Tuning a minibinder against an aphid farnesol dehydrogenase-like protein

The target is farnesol dehydrogenase-like isoform X3 from Aphis craccivora, possibly just one domain of it: MEKWNGKVAVVTGASSGIGEETCRQLVEKGMIVVGFARREDKLQVLEKDLKGKLGKFYYLKVDLCSEENILEAFDWVKKTLKSVDVLINNAGVWKYSDLLGNTNDWKQMFDTNVIGANICSREAIKIMEEIQIKEGHIININR

The starting design was a 63-residue minibinder: MRRYAIVNIFSDSDGGIRVEVEAVDVEPDEELLELLLSILRRFRDLDFSFFEWDDGRVYFYRN

Predicted starting complex, target first:
Amino acid sequence: MEKWNGKVAVVTGASSGIGEETCRQLVEKGMIVVGFARREDKLQVLEKDLKGKLGKFYYLKVDLCSEENILEAFDWVKKTLKSVDVLINNAGVWKYSDLLGNTNDWKQMFDTNVIGANICSREAIKIMEEIQIKEGHIININR
Amino acid sequence: MRRYAIVNIFSDSDGGIRVEVEAVDVEPDEELLELLLSILRRFRDLDFSFFEWDDGRVYFYRN
């Protein structure tokens, strides 16, 4: 992991579960991590827990159903941190997707799990190409 | 020429994990991938013996 010291990782769904633990472990290994999630209160707790670790943690309140919100978040990362070396698409909304589900729930799941992840990947790739990244990673966690 | 790896990690209902790699101009970093898989094992109660790399895909075998 030493090659990743000071490298920038964006983690979606950062406020709990796999996303939170991923943020913790990457920061402990020396990465600069930006956590995207809707639960700002949980992100603030994570930030306090990670102060003084080898890496650094930042968070942004991001709703993956909002393209504008995603674009603003990646603009901040580009201007502040100048790179995205790793993108981890972990955010997801779990609803029962049966034949009797309602359209709004299906649309929200699709907008978050598919469209939002694809927008994040697009914006990460744009930054990687602009800086001529040598070794970028886009990691999708599909549940 | 792309200089990034796209890694798709799938978890199925029987506890298997499948990894697919797309647009490989850069192979996935083994240490980074293992760190992520160790996290997934905690949250999925999965145990791995080893994994294979074949045709741009990585296969994981459960004990």

The site had two parts. The binder's first strand ran alongside target residues G136 to N142, pairing with them through backbone hydrogen bonds. The binder's first helix lay across hydrophobic target residues, including W4, I18, V86, I88 and I139, with polar E21, Q25 and K29 at the rim.

All structures and outcomes here were computed, and none was measured at the bench. Each step made several mutations in the best design so far, called the parent, and was compared with it.

Step 1. The first variant combined V7I, E27Q, D29G and L35Y. V7 lay against target I139, E27 grazed E135 and H137, D29 formed a salt bridge with K3 and a hydrogen bond with W4, and L35 rested on M1, Q25 and K29. Predicted affinity was lower, so the parent stayed. Y35 added a hydrogen bond to target Q25, but G29 kept only a backbone bond to H137, and binder L32 came away from H137 and I139. Removing the side chain at 29 may have loosened the entry to the helix.

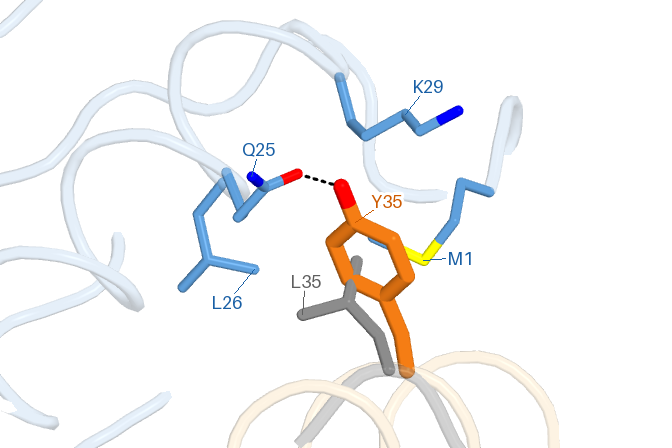
L35Y beside target M1, Q25, L26 and K29, with the old side chain in gray, the new one in orange and target residues in blue. Each close-up shows one of several predicted models, with close polar atoms joined by dashes; a bond that most other predictions lack is treated as absent in the text.

Step 2. Y4W and L32Y changed a residue in each half of the interface. Y4 had covered target I125, M128 and G136, while L32 sat among W4, V86, H137 and I139. The pair was predicted to be very harmful, and the binder no longer settled into a reliable position. Tryptophan may have been too bulky, or the new tyrosine's hydroxyl may have lacked a partner in a greasy pocket.

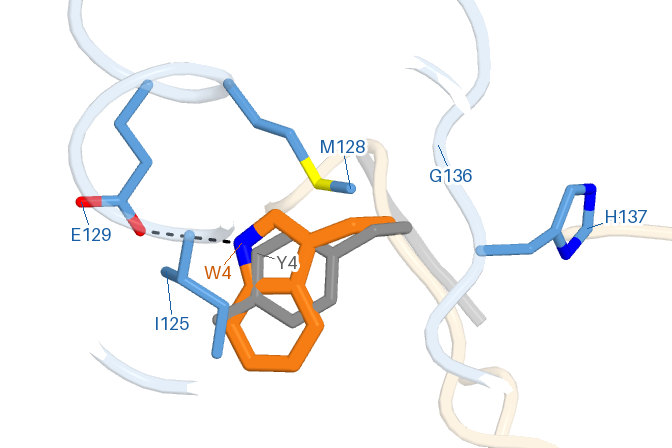
Y4W near target I125, M128, E129, G136 and H137.

Step 3. Next came D29P, L32A, L35S and R42D. D29, L32 and L35 surrounded the target's N-terminal region, including M1, K3 and W4, and R42 formed a salt bridge with target E21. Predicted affinity fell sharply, leaving no trustworthy model of the complex. The mutations stripped away hydrophobic surface, removed a charge pair and put an acid near an acid, so there were several plausible causes.

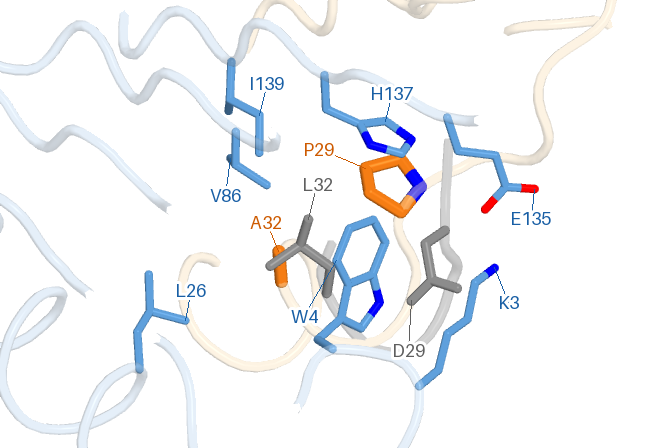
L32A and D29P with target K3, W4, V86, H137 and I139.

Step 4. This step tried R3H, I9A, F10D and L40I. R3 had leaned on target I133 and K134, I9 on I139, F10 on N142 and L40 on I18. The set was predicted to be harmless but no improvement, and was not kept. H3 preserved the old contacts, and A9 lost target I139 while retaining its backbone bonds. D10 hydrogen-bonded to target N142, and I40 also reached I141. Strand pairing relies on the backbone, which probably explains the tolerance for such different side chains.

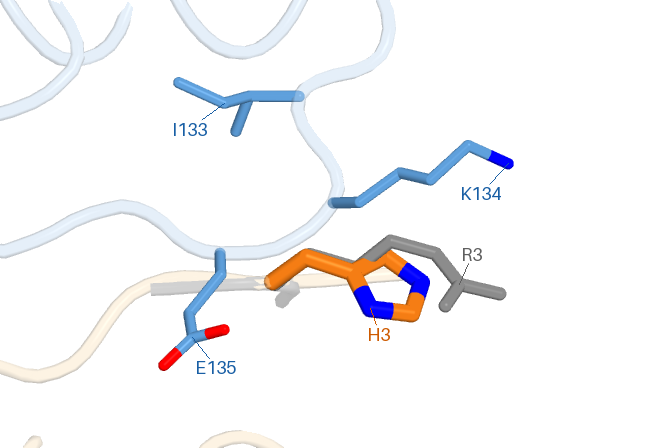
R3H next to target I133, K134 and E135.

Step 5. R3L, L32Y, R42M and F43I went in together. R3 had touched target I133 and K134, L32 the pocket by W4, R42 the acid of E21, and F43 the patch of G17, I18 and E21. Predicted affinity was much lower, and the binder's placement became uncertain. L32Y was shared with step 2, making it a suspect, although it was never tested alone.

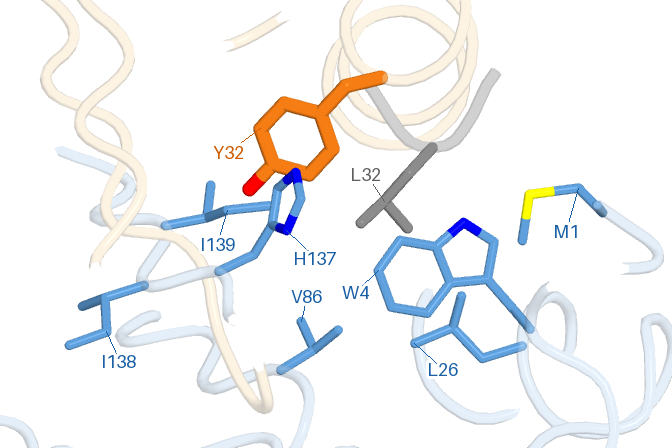
L32Y, with the variant overlaid on the parent's pose, among target M1, W4, L26, V86, H137 and I139.

Step 6. The mutations were A5S, I6M, D29H and L36W. A5 paired with the backbone of target G136 and I138, I6 touched I138, D29 held K3 and W4, and L36 lay on I88 and I139. They were predicted to be harmful, and the parent remained. S5 gained a hydrogen bond to target H137, and H29 kept the bond to W4 but lost the salt bridge. W36 reached target I18, T22 and I141 while leaving I139. Binder V7 also lost I139 and L32 lost W4, suggesting that the large ring displaced its neighbours.

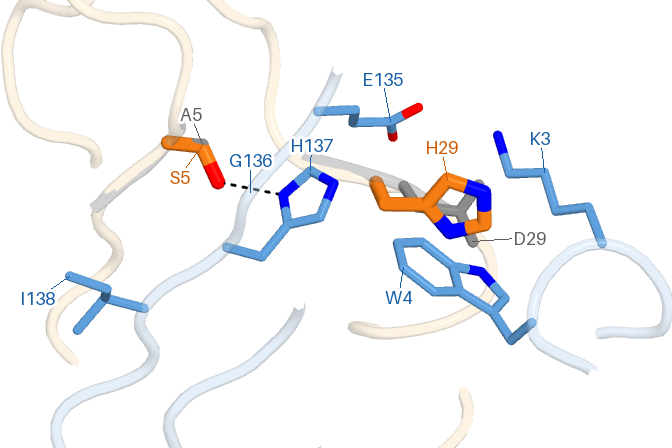
D29H and A5S near target K3, W4, G136, H137 and I138.

Step 7. I6M appeared again, now with L35Q. I6 had contacted target I138, and L35 had spanned M1, Q25 and K29. Predicted affinity was essentially unchanged, so neither was adopted. M6 still touched target I138, while Q35 retained only K29. Position 35 seems to be a rim site that can accept a polar residue, and I6M now looked an unlikely cause of the loss in step 6.

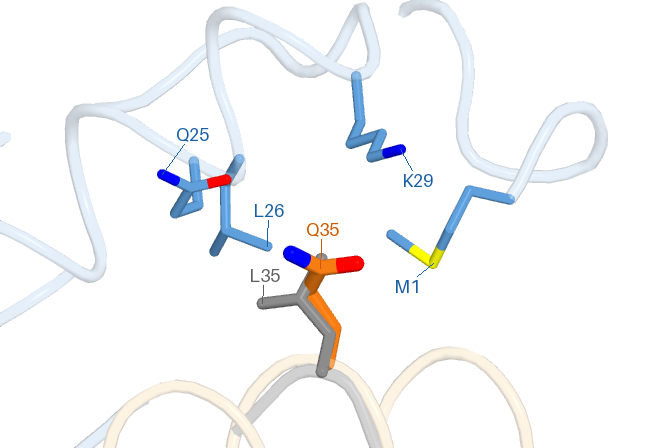
L35Q alongside target M1, Q25, L26 and K29.

Step 8. F10L replaced the ring lying on target N142, and L32K replaced the leucine among W4, V86, H137 and I139. This variant had lower predicted affinity and was dropped. L10 still touched target N142. K32 contacted target W4, M31 and V86 but lost H137 and I139. Burying a charge is costly, and position 10 had already accepted aspartate, so the lysine was the likelier problem.

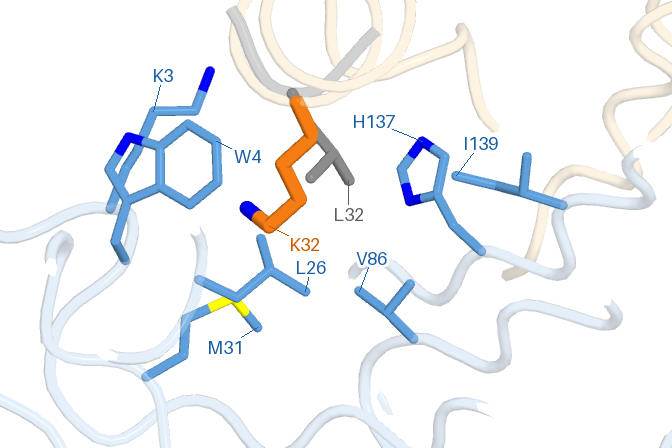
L32K with target W4, L26, M31, V86, H137 and I139.

Step 9. R3Y, F10V, D29N and L40Y followed. R3 had rested on target I133 and K134, F10 on N142 and L40 on I18, while D29 bonded to K3, W4 and H137. The prediction was neutral, and the parent was retained. Y3 lost target I133, V10 only brushed N142 and R143, and Y40 added I141. N29 gave up the salt bridge but kept the hydrogen bonds to target W4 and H137. The charge at 29 therefore seemed dispensable, at least in this company.

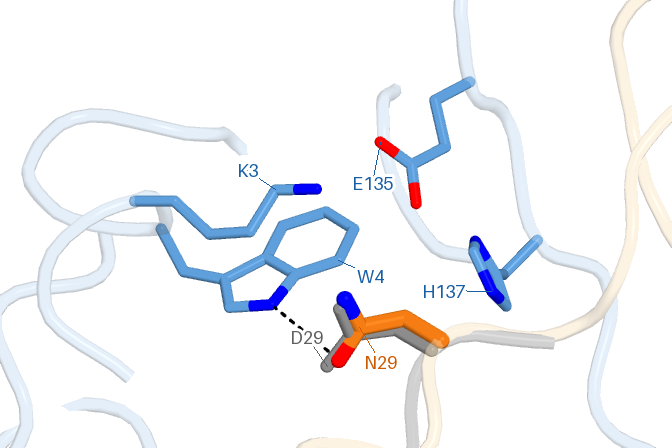
D29N beside target K3, W4, E135 and H137.

Step 10. N8E altered a hydrogen-bond partner of target N140, and L32F put a ring where leucine had met W4, V86, H137 and I139. Both together were predicted to be harmless, with no gain to carry forward. E8 bonded to target N140 and N142. F32 lost target H137 but spread onto M1, L26, M31 and I88. The pocket could apparently hold an aromatic ring, so if tyrosine was at fault earlier, its hydroxyl is the probable reason.

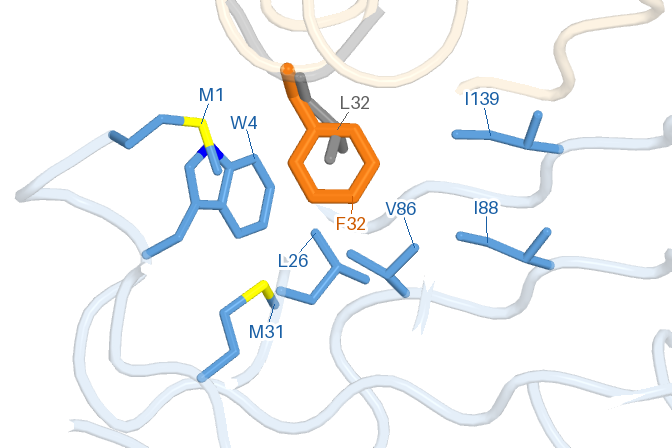
L32F among target M1, W4, L26, M31, V86, I88 and I139.

Step 11. This variant carried F43N and D54E. F43 had lain over target G17, I18 and E21, whereas D54 had no lasting contact. Predicted affinity was higher, and this became the parent. N43 only grazed target I18 and E21, and E54 stayed clear of the target. Elsewhere, binder I9 reached I141, R57 formed a salt bridge with target D105, and Y59 met K95, while binder R42 lost its bridge to E21. Removing the ring may have let the binder reseat itself, though the two mutations were not separated.

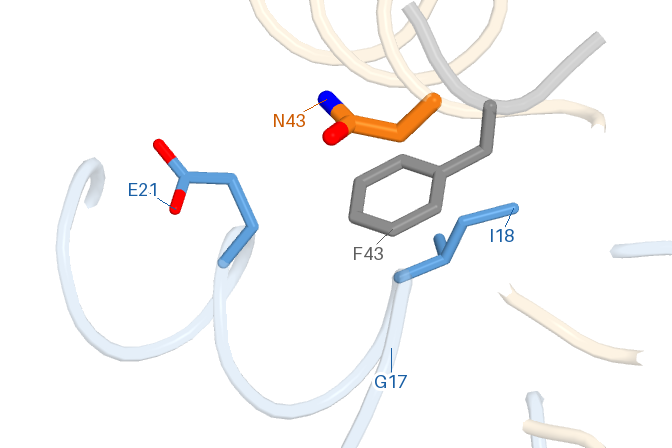
F43N near target G17, I18 and E21.

Step 12. P28H and F60I were made in the new parent. P28 barely reached target H137, while F60, in the binder's fourth strand, shared a backbone hydrogen bond with target W94 and touched Y96. The result was a steep drop in predicted affinity. H28 remained marginal, I60 had no stable contact, and binder I9 and L40 both lost target I141. Losing the ring at 60 or the proline's stiffness may have changed how the binder sat.

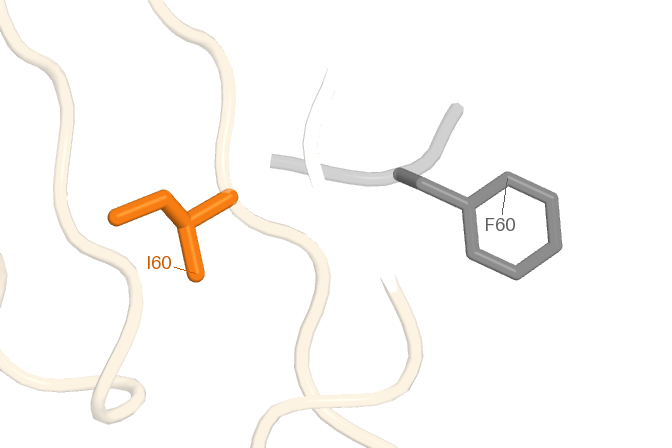
F60I, with the parent overlaid on the variant's pose and no target residue near enough to draw.

Step 13. L32V and L36F changed neighbouring leucines on the helix. L32 had filled the pocket by target W4 and V86, and L36 had covered I88 and I139. The swap was predicted to be severely harmful, and no convincing complex emerged. Valine is shorter and less suited to a helix, and phenylalanine may have crowded position 36, as tryptophan seemed to. Either could account for the result.

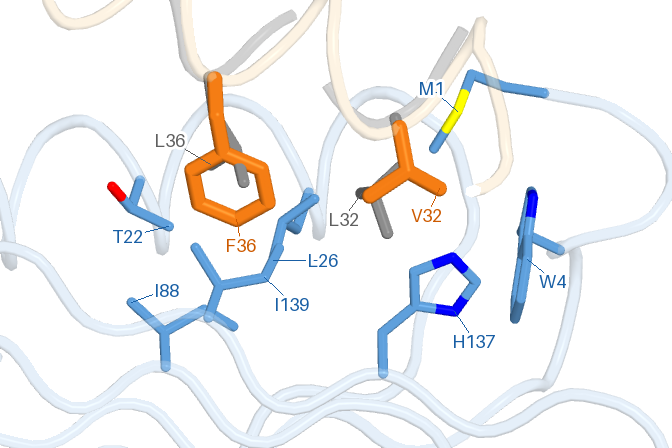
L32V and L36F with target W4, T22, L26, I88, H137 and I139.

Step 14. Y4V and I9H both fell in the pairing strand. Y4 had touched target I125, M128 and G136, and I9 had touched I139 and I141. Predicted affinity was far lower, so the parent stood. V4 lost target I125 and contacted H137 and I138 instead. H9 lost target I139, and binder S11 lost its backbone bond to N142. Valine may have been too short to reach the target helix, or histidine too bulky and polar for a spot that had tolerated alanine.

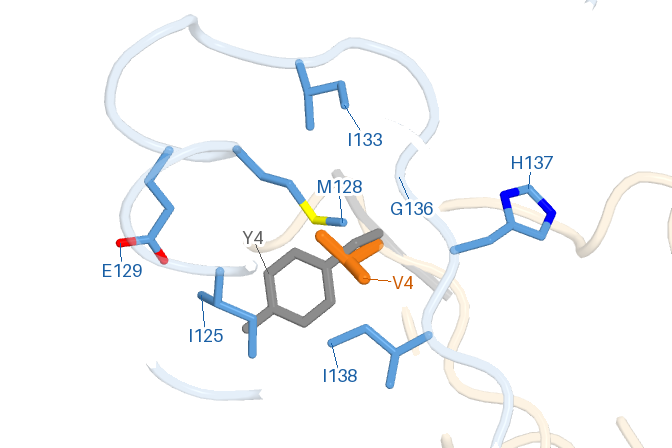
Y4V near target I125, M128, G136, H137 and I138.

Step 15. Here the mutations were S11V, E31D, L37F and N43E. S11 paired with the backbone of target N142, E31 bonded to the backbone of M1, L37 had no steady contact, and N43 skimmed I18 and E21. Predicted affinity rose greatly, and the variant became the parent. V11 and D31 kept the old bonds, and F37 stayed off the target. E43 settled on target I18 despite the nearby like charge of E21. Binder R44 also reached I18 and I9 gained a backbone bond to N142, while the contacts with target K95 and D105 disappeared. These shifts do not readily explain so large a gain. Valine's preference for strands and glutamate's for helices may have steadied the binder.

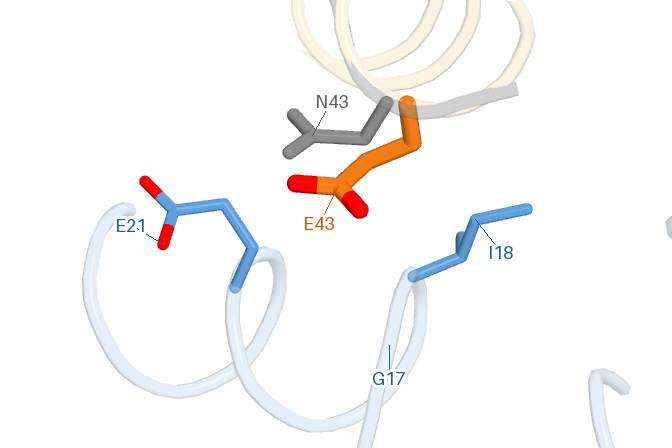
N43E beside target G17, I18 and E21.

Step 16. D29S and E43D each shortened a side chain. D29 had engaged target K3, W4 and H137, and E43 had lain on I18 near E21. The combination was predicted to be harmful and was discarded. S29 lost the salt bridge but kept the hydrogen bonds, much as the tolerated N29 had, so that loss alone is a weak explanation. D43 still touched target I18, but binder R44 lost I18 and L40 lost I141. Aspartate, a poor helix former, may have disturbed this end of the helix.

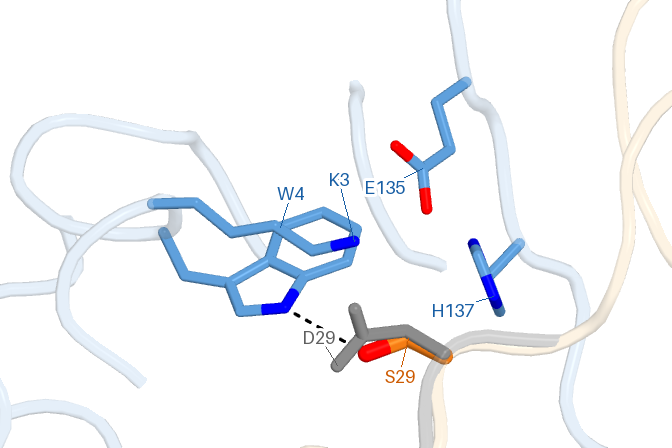
D29S with target K3, W4, E135 and H137.

The best design came from step 15 and carried S11V, E31D, L37F, F43E and D54E. Its predicted affinity was much higher than the starting design's, and its interface was modelled with confidence: MRRYAIVNIFVDSDGGIRVEVEAVDVEPDEDLLELLFSILRRERDLDFSFFEWEDGRVYFYRN

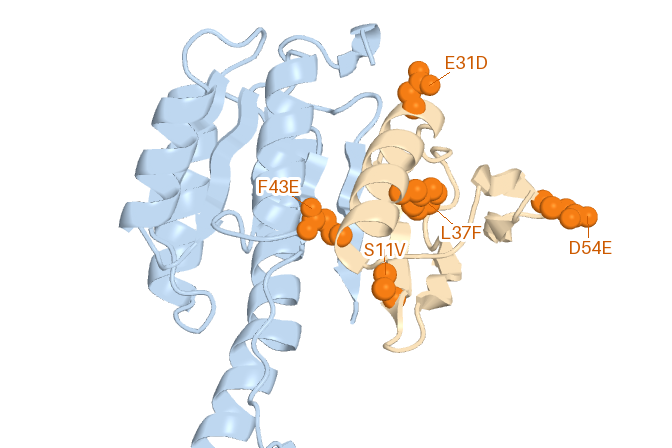
The final complex, with the target in pale blue, the binder in pale orange and side chains that differ from the start as orange spheres.

The predictions favor a binder that pairs its backbone with target G136 to N142 through positions 3, 5, 7, 9 and 11. Along that strand, side chains at 3, 6, 8 and 10 can vary. Tyrosine is the safest choice at 4, against target I125 and M128, and isoleucine or alanine is preferred to histidine at 9.

On the helix, the predictions favor leucine or phenylalanine at 32, in the pocket formed by target W4, V86 and I139, and leucine at 36, over I88 and I139. Position 40 accepts several hydrophobic residues against target I18, and 35 tolerates glutamine. Aspartate or asparagine suits 29, where it hydrogen-bonds to target W4. The best design had glutamate in place of phenylalanine at 43, along with valine at 11, and it kept P28 and F60.

The changes to avoid are a small, charged or hydroxyl-bearing residue at 32, a large ring at 36, and tryptophan or valine at 4. Each was tested only alongside other mutations, so these cautions are inferences from the predicted losses.